# Reshaping a nanobody against a Venturia AA1-like protein

The target is an AA1-like domain-containing protein from Venturia, and the binder is a 116-residue nanobody. All structures here are computed, and every effect comes from comparing predicted interfaces, not from measurement.

Target sequence: MVSFTTLFATVAATASIVAASPFTRPDPPTTSACGGSNDEVLKITDFFSRKYDGINIATLGFNISATNGGELNFRCAPYDPAIDATAAQFEDKRVYFCAKDSSFSFSFENAANQLYLWQTIVTDTNILVGNGTIPNYCHAGGSSQTDMVCQQVADVNITMVQSA

Starting nanobody: EVQLVESGGGLVQAGGSLRLSCAASGSISSNVLMGWYRQAPGKQRVVVASIISPTRTYYSNSVKGRFTISRDNAKNTVYLQMNSLKPEDTAVYYCWLFGVRLELYWGQGTQVTVSS

In silico complex, binder last:
């Protein structure tokens, strides 16, 4: 369609390993809704970010859940393998695993409130990708005059498509 | 913004080995997904292997156990060690990586030919 034109003709997706962590769900179902399509729609809820300086995100998290009858439902936060924990400081324009051993990775662009997702599936050689804007409202966080908390105000559906 | 340069392809007899390298230039996040795909004559390209971290690697079933992907973050370079090569492995091999906004970059490709 239009998303496959030259300007946006970058791509399609692939697969990932099911994580062993209790915070990670199994790979999403491969069942197609329309004649063999592997498209998957994910729901993003409960996005939260905190900006102690009112500008740069320090911490964030959100939920990913399936919408096509799957059982996927988990909390995503910026996992840092160097410390085997959620990163102490979020870096804009950096890719994070959602959790230890997660099949999901993400980046978040603070200026545009844009979430970018990768999903890798063990049995599929393609990577699924998707993106969406997270509408949120920011208010005083209370720990200082610059402290700000931003919370999601509407559910977001992200269609995941194969990158290759 | 990002350029990828593959090297290491060539002609090799069945059972032989090759090591492909892909050097990336430009600004690259340390956690981006990188990998290799291949395209044989008259066929669709397929992902061969991908890597996010030294312990998070993925392989297609056709190469599992024979190919090893690795990454040197200091050099922004990804490698594909190909052992026990078969004529079915003959293809153009392309390095790829994702930018942080889902931009997909690929190189020009390197030919691997495995003779029987």
């Amino acid at each position: 369609m239009v998303s496959f034109t030259t300007l946006f003709a970058t791509v399609a997706a692939t697969a990932s390993i099911v994580a062993a962590s209790p915070f990670t769900r199994p790979d999403p179902p491969t069942t197609s809704a329309c004649g063999g399509s592997n498209d998957e729609v994910l729901k993003i809820t409960d996005f939260f970010s905190r900006k102690y300086d009112g500008i740069n995100i320090a911490t964030l998290g959100f939920n990913i859940s399936a919408t096509n009858g799957g059982e996927l439902n988990f909390r995503c936060a910026p996992y840092d393998p160097a410390i085997d924990a959620t990163a102490a400081q979020f870096e804009d324009k950096r890719v994070y695993f959602c959790a230890k051993d997660s099949s999901f990775s993400f980046s978040f662009e603070n200026a545009a409130n844009q979430l970018y997702l990768w999903q890798t599936i063990v049995t599929d050689t393609n990577i699924l990708v998707g993106n969406g804007t997270i509408p949120n409202y920011c208010h005083a966080g209370g720990s200082s005059q610059t402290d700000m908390v931003c919370q999601q105000v509407a559910d977001v559906n992200i269609t995941m498509v194969q990158s290759a | 913004e990002v350029q990828l340069v593959e090297s290491g392809g060539g002609l090799v007899q069945a059972g032989g080995s090759l090591r492909l390298s892909c050097a990336a230039s430009g600004s690259i996040s340390s956690n981006v997904l990188m990998g290799w795909y291949r395209q044989a004559p008259g066929k669709q390209r397929v992902v061969v292997a991908s890597i996010i971290s030294p312990t998070r690697t993925y392989y297609s079933n056709s190469v599992k156990g024979r190919f090893t992907i690795s990454r040197d973050n200091a050099k922004n370079t990804v490698y594909l060690q190909m052992n026990s090569l078969k004529p079915e492995d003959t293809a153009v091999y392309y390095c790829w990586l994702f930018g942080v906004r889902l931009e997909l970059y690929w190189g020009q490709g390197t030919q691997v030919t495995v003779s029987s």

Numbering runs sequentially along each chain, without an antibody scheme. Residues belong to the nanobody unless identified as the target's.

The starting design sits across several target strands and their adjoining loops. In CDR1, Ser29 and Asn31 hydrogen-bond to the backbone of target Val95. In CDR2, Ile52 and Arg56 rest against target Phe97. CDR3 lays Phe98 and Leu102 over a hydrophobic patch around target Trp118 and Val129, while Arg101 forms a salt bridge with target Glu109.

## Round 1: Positions 99 and 104

With Gly99→Ser and Leu104→Ile in CDR3, the design underperforms badly in silico. Gly99 only grazes target Trp118, and Leu104 lies lightly against target Thr10 and Ser163. The variant has no reliable placement, so its contacts cannot be read. Glycine may permit a tight fit or a turn that serine hinders, but the changes are not tested separately. The starting design remains the current lead.

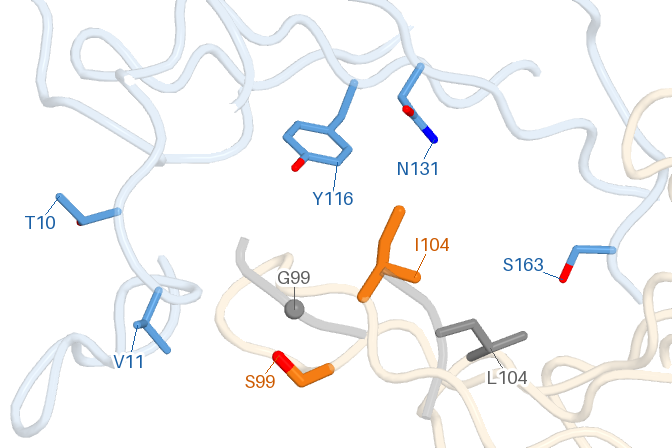
Leu104→Ile and Gly99→Ser near target Thr10, Tyr116 and Ser163, with old side chains gray, new ones orange and target residues blue. In every panel, a dashed line is a polar contact in that particular model; only those that persist from model to model count as bonds in the text.

## Round 2: Positions 29, 101 and 102

Ser29→Asp in CDR1, with Arg101→Ile and Leu102→Phe in CDR3, is predicted to destabilize the complex severely. No credible pose emerges. Isoleucine cannot keep the salt bridge to target Glu109, phenylalanine may crowd leucine's place between target Tyr116, Trp118 and Val129, and aspartate puts charge beside the backbone of target Val95. Any of these could contribute, and none is kept.

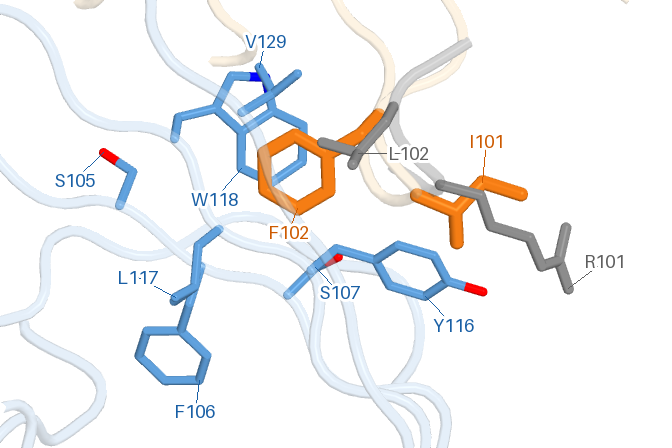
Leu102→Phe and Arg101→Ile, laid onto the earlier pose, beside target Ser107, Tyr116, Trp118 and Val129.

## Round 3: Position 98

Phe98→Tyr in CDR3 outperforms the current lead in silico. Phenylalanine lies against target Trp118, Ile127, Val129 and Ser163. In a shifted pose, tyrosine packs against target Ser163 and Ala164 and hydrogen-bonds to the latter's backbone. Its hydroxyl plausibly suits this polar edge of the hydrophobic patch. Leu33 gains target Trp118, while framework Val47 loses target Thr125. Tyr98 is carried forward.

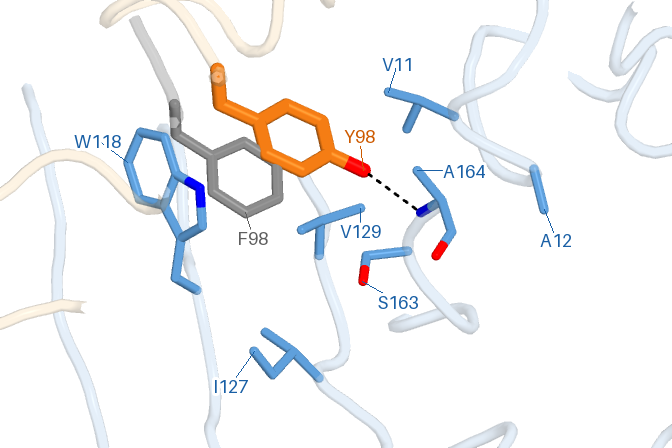
Phe98→Tyr among target Trp118, Ile127, Val129, Ser163 and Ala164.

## Round 4: Positions 50, 58, 59 and 104

Ser50→Arg, Tyr58→Ser and Tyr59→Phe in CDR2, together with Leu104→Phe, underperform in silico. Serine 50 hardly reaches target Ile127, whereas arginine extends to target Phe97 and hydrogen-bonds with target Ser102 and Thr120. However, position 58 gives up its bond and packing with target Thr120, and the shifted pose separates Ser53 from target Phe97 and Tyr98 from target Ser163. Phe59 has no lasting contact, and position 104 stays against target Ala164. New hydrogen bonds do not guarantee a net gain, and the set is dropped.

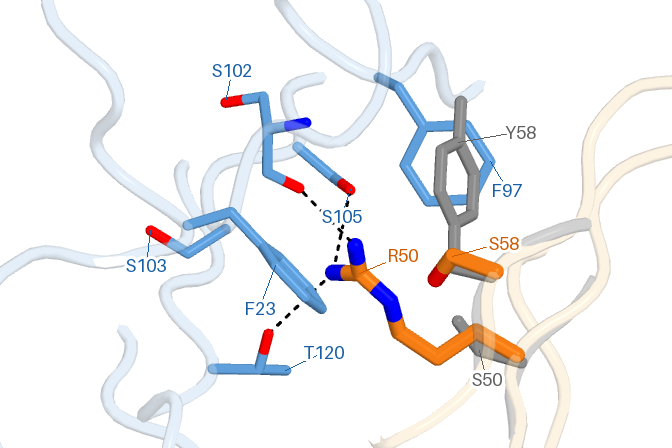
Ser50→Arg and Tyr58→Ser near target Phe97, Ser102 and Thr120, with the old binder laid onto the new pose.

## Round 5: Position 29

Ser29→Gly is predicted to destabilize the complex. The hydrogen bond to the backbone of target Val95 disappears, and the pose moves. Glycine offers no replacement contact and may also loosen CDR1, so the current lead keeps serine.

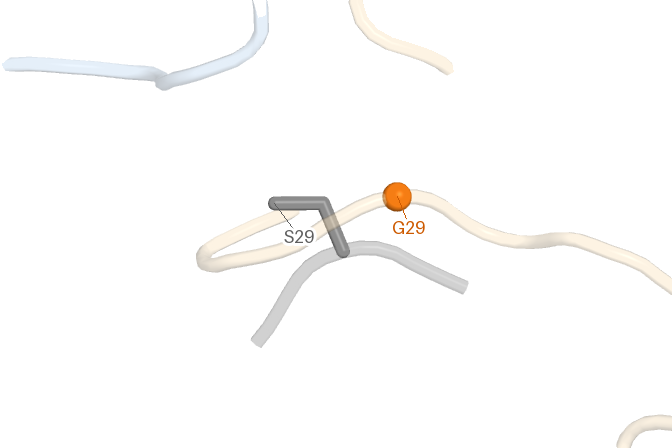
Ser29→Gly, with the old binder laid onto the new pose and no target residue close enough to draw.

## Round 6: Positions 29, 33 and 50

Combining Ser29→Phe, Leu33→Pro and Ser50→Val is predicted to stabilize the complex. Phe29 also forfeits the bond to target Val95, so that bond is not indispensable. Pro33 preserves leucine's contacts with target Trp118 and Ile127, while Val50 packs against target Thr125 and Ile127, which suit a nonpolar partner. As the pose adjusts, framework Tyr37 bonds to target Ala164 and Val47 regains target Thr125, although Leu102 leaves target Asn131. All three changes enter the current lead, with their individual shares unknown.

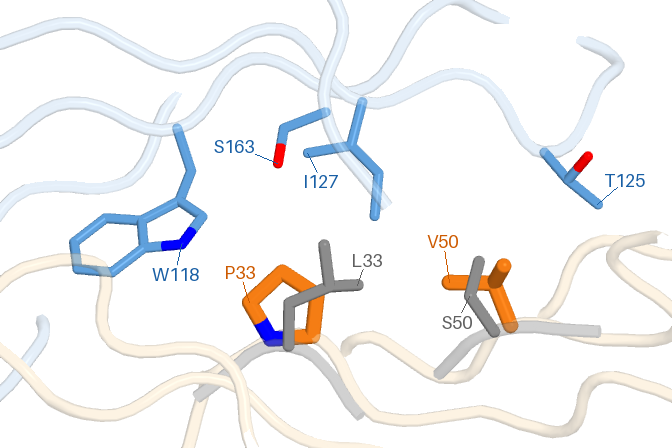
Leu33→Pro and Ser50→Val beside target Trp118, Thr125 and Ile127.

## Round 7: Position 58

The single change Tyr58→Ala outperforms the current lead in silico. By now the tyrosine only skims target Thr120, Asp124 and Thr125, whereas alanine packs against the latter two. A methyl group probably lets this target loop approach more closely. The gain comes even though Tyr37 and Tyr98 lose their bonds to the backbone of target Ala164. Ala58 is retained.

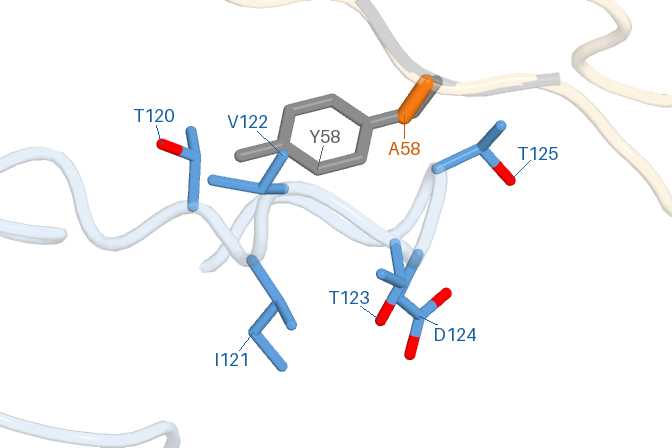
Tyr58→Ala beside the target segment from Thr120 to Thr125.

## Round 8: Positions 30, 52, 98 and 99

The variant carrying Ser30→Gly, Ile52→Phe, Tyr98→Phe and Gly99→Phe underperforms by a wide margin in silico. Its pose is too uncertain to interpret. It removes Tyr98's hydroxyl, which bonds to target Ser163, and a serine loosely adjoining target Arg94. It also adds rings beside target Phe97 and Trp118, where crowding is plausible. The current lead stands.

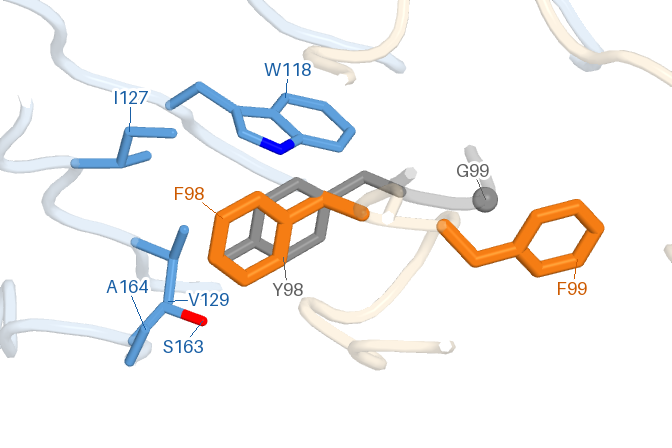
Tyr98→Phe and Gly99→Phe, laid onto the earlier pose, near target Trp118, Ile127, Val129 and Ser163.

## Round 9: Positions 50, 52 and 102

Val50→Ile, Ile52→Pro and Leu102→Ser leave predicted stability essentially unchanged. Ile50 reaches target Ile127 as well as Thr125, but Pro52 loses target Phe97, and Ser102 keeps only Trp118 among leucine's target partners. New contacts from Pro54 to target Pro81 and from Ala58 to target Val122 may help offset these losses. The changes are not adopted.

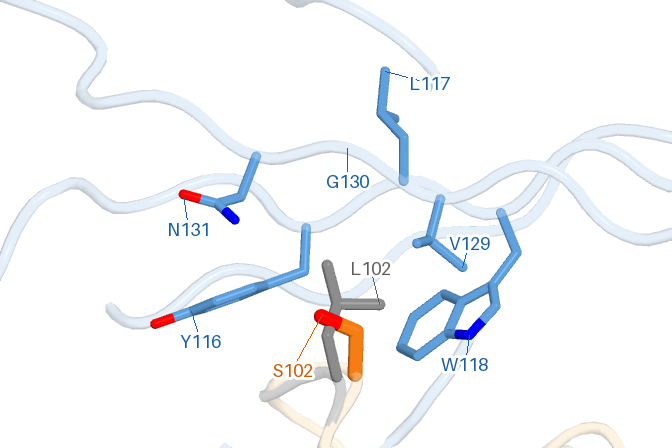
Leu102→Ser beside target Tyr116, Trp118, Val129 and Gly130.

## Round 10: Position 59

Tyr59→Leu performs on a par with the current lead in silico. Both residues merely brush target Thr125, which suggests that this side chain contributes little. Tyrosine stays.

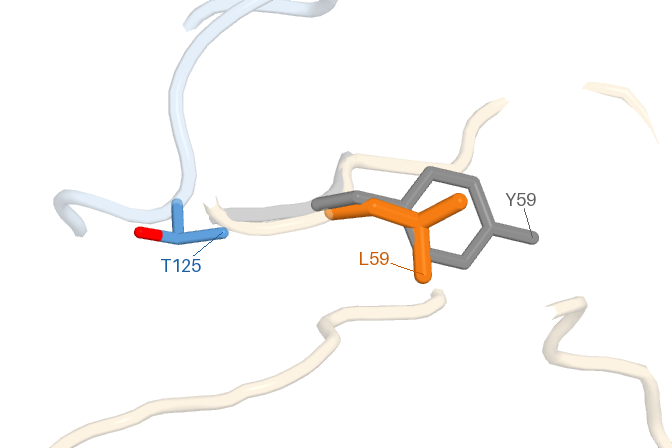
Tyr59→Leu near target Thr125, with the old binder laid onto the new pose.

## Round 11: Positions 53 and 57

Together, Ser53→Thr and Thr57→Ile in CDR2 are predicted to stabilize the complex. Threonine packs against target Phe97 as serine does, while Ile57 loses a faint contact with target Val122. The pose shifts, but the contacts do not explain the gain. Both changes are carried forward.

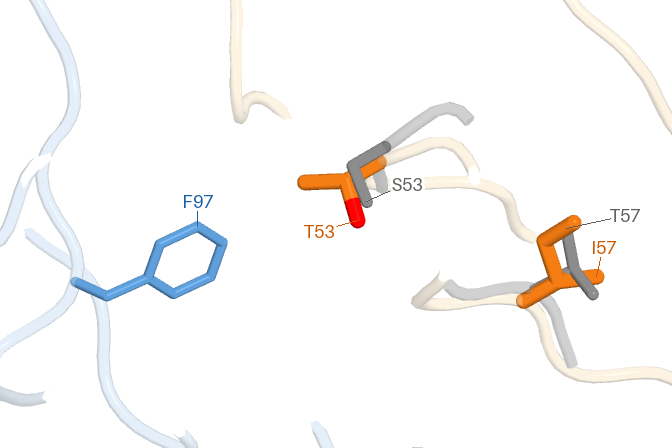
Ser53→Thr and Thr57→Ile with target Phe97, the old binder laid onto the new pose.

## Round 12: Position 29

Phe29→Lys is predicted to destabilize the complex sharply. Phenylalanine has only slight contact with target Lys93, yet the lysine variant finds no dependable pose. Repulsion from target Lys93 and Arg94 is a reasonable inference, though it cannot account for the earlier variant containing Asp29. Phe29 remains.

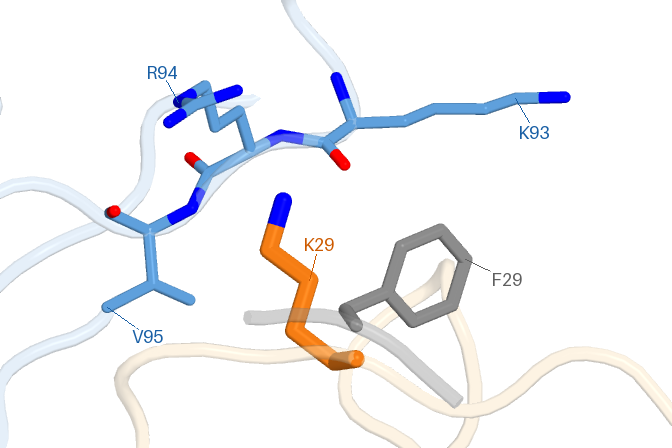
Phe29→Lys, laid onto the earlier pose, beside target Lys93, Arg94 and Val95.

## Round 13: Positions 52, 99 and 104

With Ile52→Thr, Gly99→Leu and Leu104→Ala, the design greatly underperforms in silico. No trustworthy pose results. Threonine offers less nonpolar surface to target Phe97 and Thr120, and alanine shortens a side chain just reaching target Ser163. Every replacement of Gly99 so far accompanies a loss of the pose, suggesting little room near target Trp118, although none is isolated. The set is discarded.

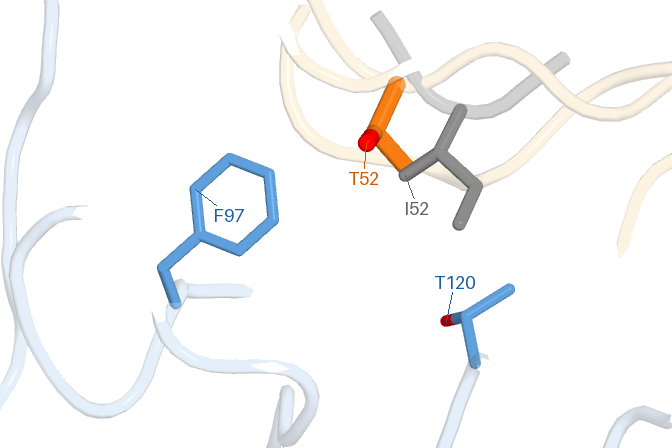
Ile52→Thr next to target Phe97 and Thr120.

## Round 14: Positions 30, 50, 96 and 100

Ser30→Ala, Val50→Leu, Trp96→Met and Val100→Leu jointly outperform the current lead in silico. Leu100 trades target Val95 for Arg94, keeping its packing with target Lys93 and its backbone bond to target Ser107. Leu50 still covers target Thr125 and Ile127, and position 30 remains peripheral. Met96 gives up most of tryptophan's contact with target Ile127 and Ala164.

In the shifted pose, Tyr98 gains target Ile127 and Ala58 gains target Val122, while Arg101 loses a salt bridge to target Asp92. Redistributing bulk may improve the fit, but no single change can take credit. All four are kept.

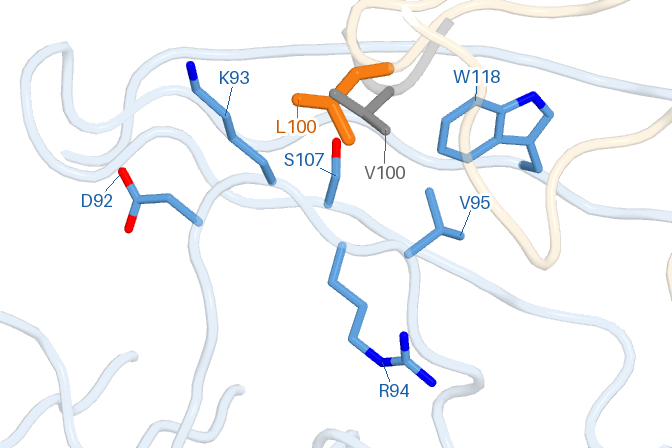
Val100→Leu among target Lys93, Arg94, Val95 and Ser107.

## Round 15: Positions 56 and 59

Arg56→His with Tyr59→Arg makes no appreciable difference in silico. Histidine keeps target Phe97 but loses arginine's contact with target Asp101 and its bond to the backbone of target Ser102. The backbones of Arg59 and Ser60 bond to target Thr125, while CDR1 loses some packing. These effects seem to cancel, and the current lead is unchanged.

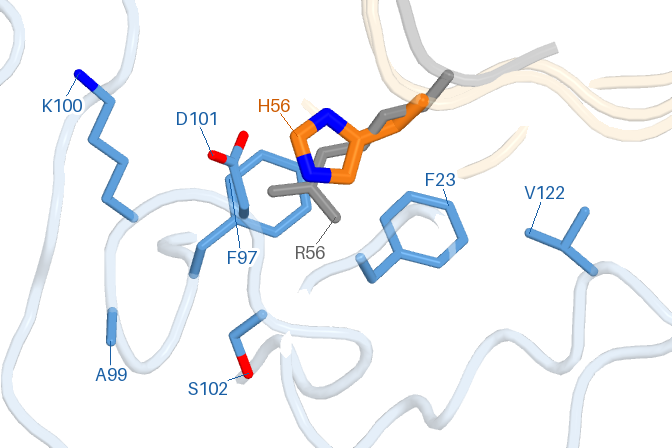
Arg56→His near target Phe97, Asp101 and Ser102.

## Round 16: Position 52

On its own, Ile52→Phe underperforms in silico. The ring keeps target Phe97 and Thr120 and adds Ile127. However, Asn31, Val32 and Pro33 lose packing with target Phe97, Val95 and Ile127, respectively. The extra bulk appears to displace CDR1, at a cost that Ala30's new contacts with target Arg94 and Val95 do not repay. Isoleucine is retained.

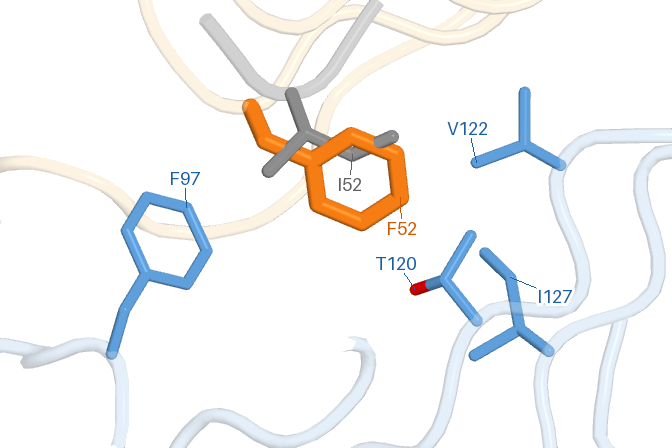
Ile52→Phe among target Phe97, Thr120, Val122 and Ile127.

## The resulting design

The best design comes from round 14. It far outperforms the starting nanobody in silico and has a confidently predicted interface, though actual binding is untested.

Final nanobody: EVQLVESGGGLVQAGGSLRLSCAASGSIFANVPMGWYRQAPGKQRVVVALIITPTRIAYSNSVKGRFTISRDNAKNTVYLQMNSLKPEDTAVYYCMLYGLRLELYWGQGTQVTVSS

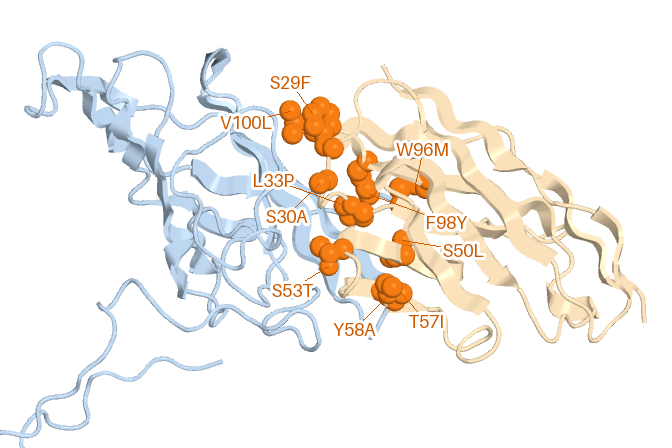
The final complex, with the target pale blue, the binder pale orange and side chains that differ from the start as orange spheres.

## What this target wants from a binder

The predictions favor nonpolar coverage of target Trp118, Ile127 and Val129, supplied by Val32, Pro33, Tyr98 and Leu102, with Tyr98's hydroxyl reaching the polar edge at target Ser163 and Ala164. Around target Thr125, they favor an aliphatic residue at 50 and a small one at 58. Ile52, Thr53 and Arg56 surround target Phe97. Asn31, the backbone of Leu100, and Arg101 provide polar links to target Val95, Ser107 and Glu109, respectively, while position 59 tolerates variety.

The predictions disfavor lysine or glycine at 29 and phenylalanine at 52. Gly99 is best preserved too, although that evidence comes only from combined changes. Above all, they favor side chains that fill their own space without pushing neighboring loops off the target.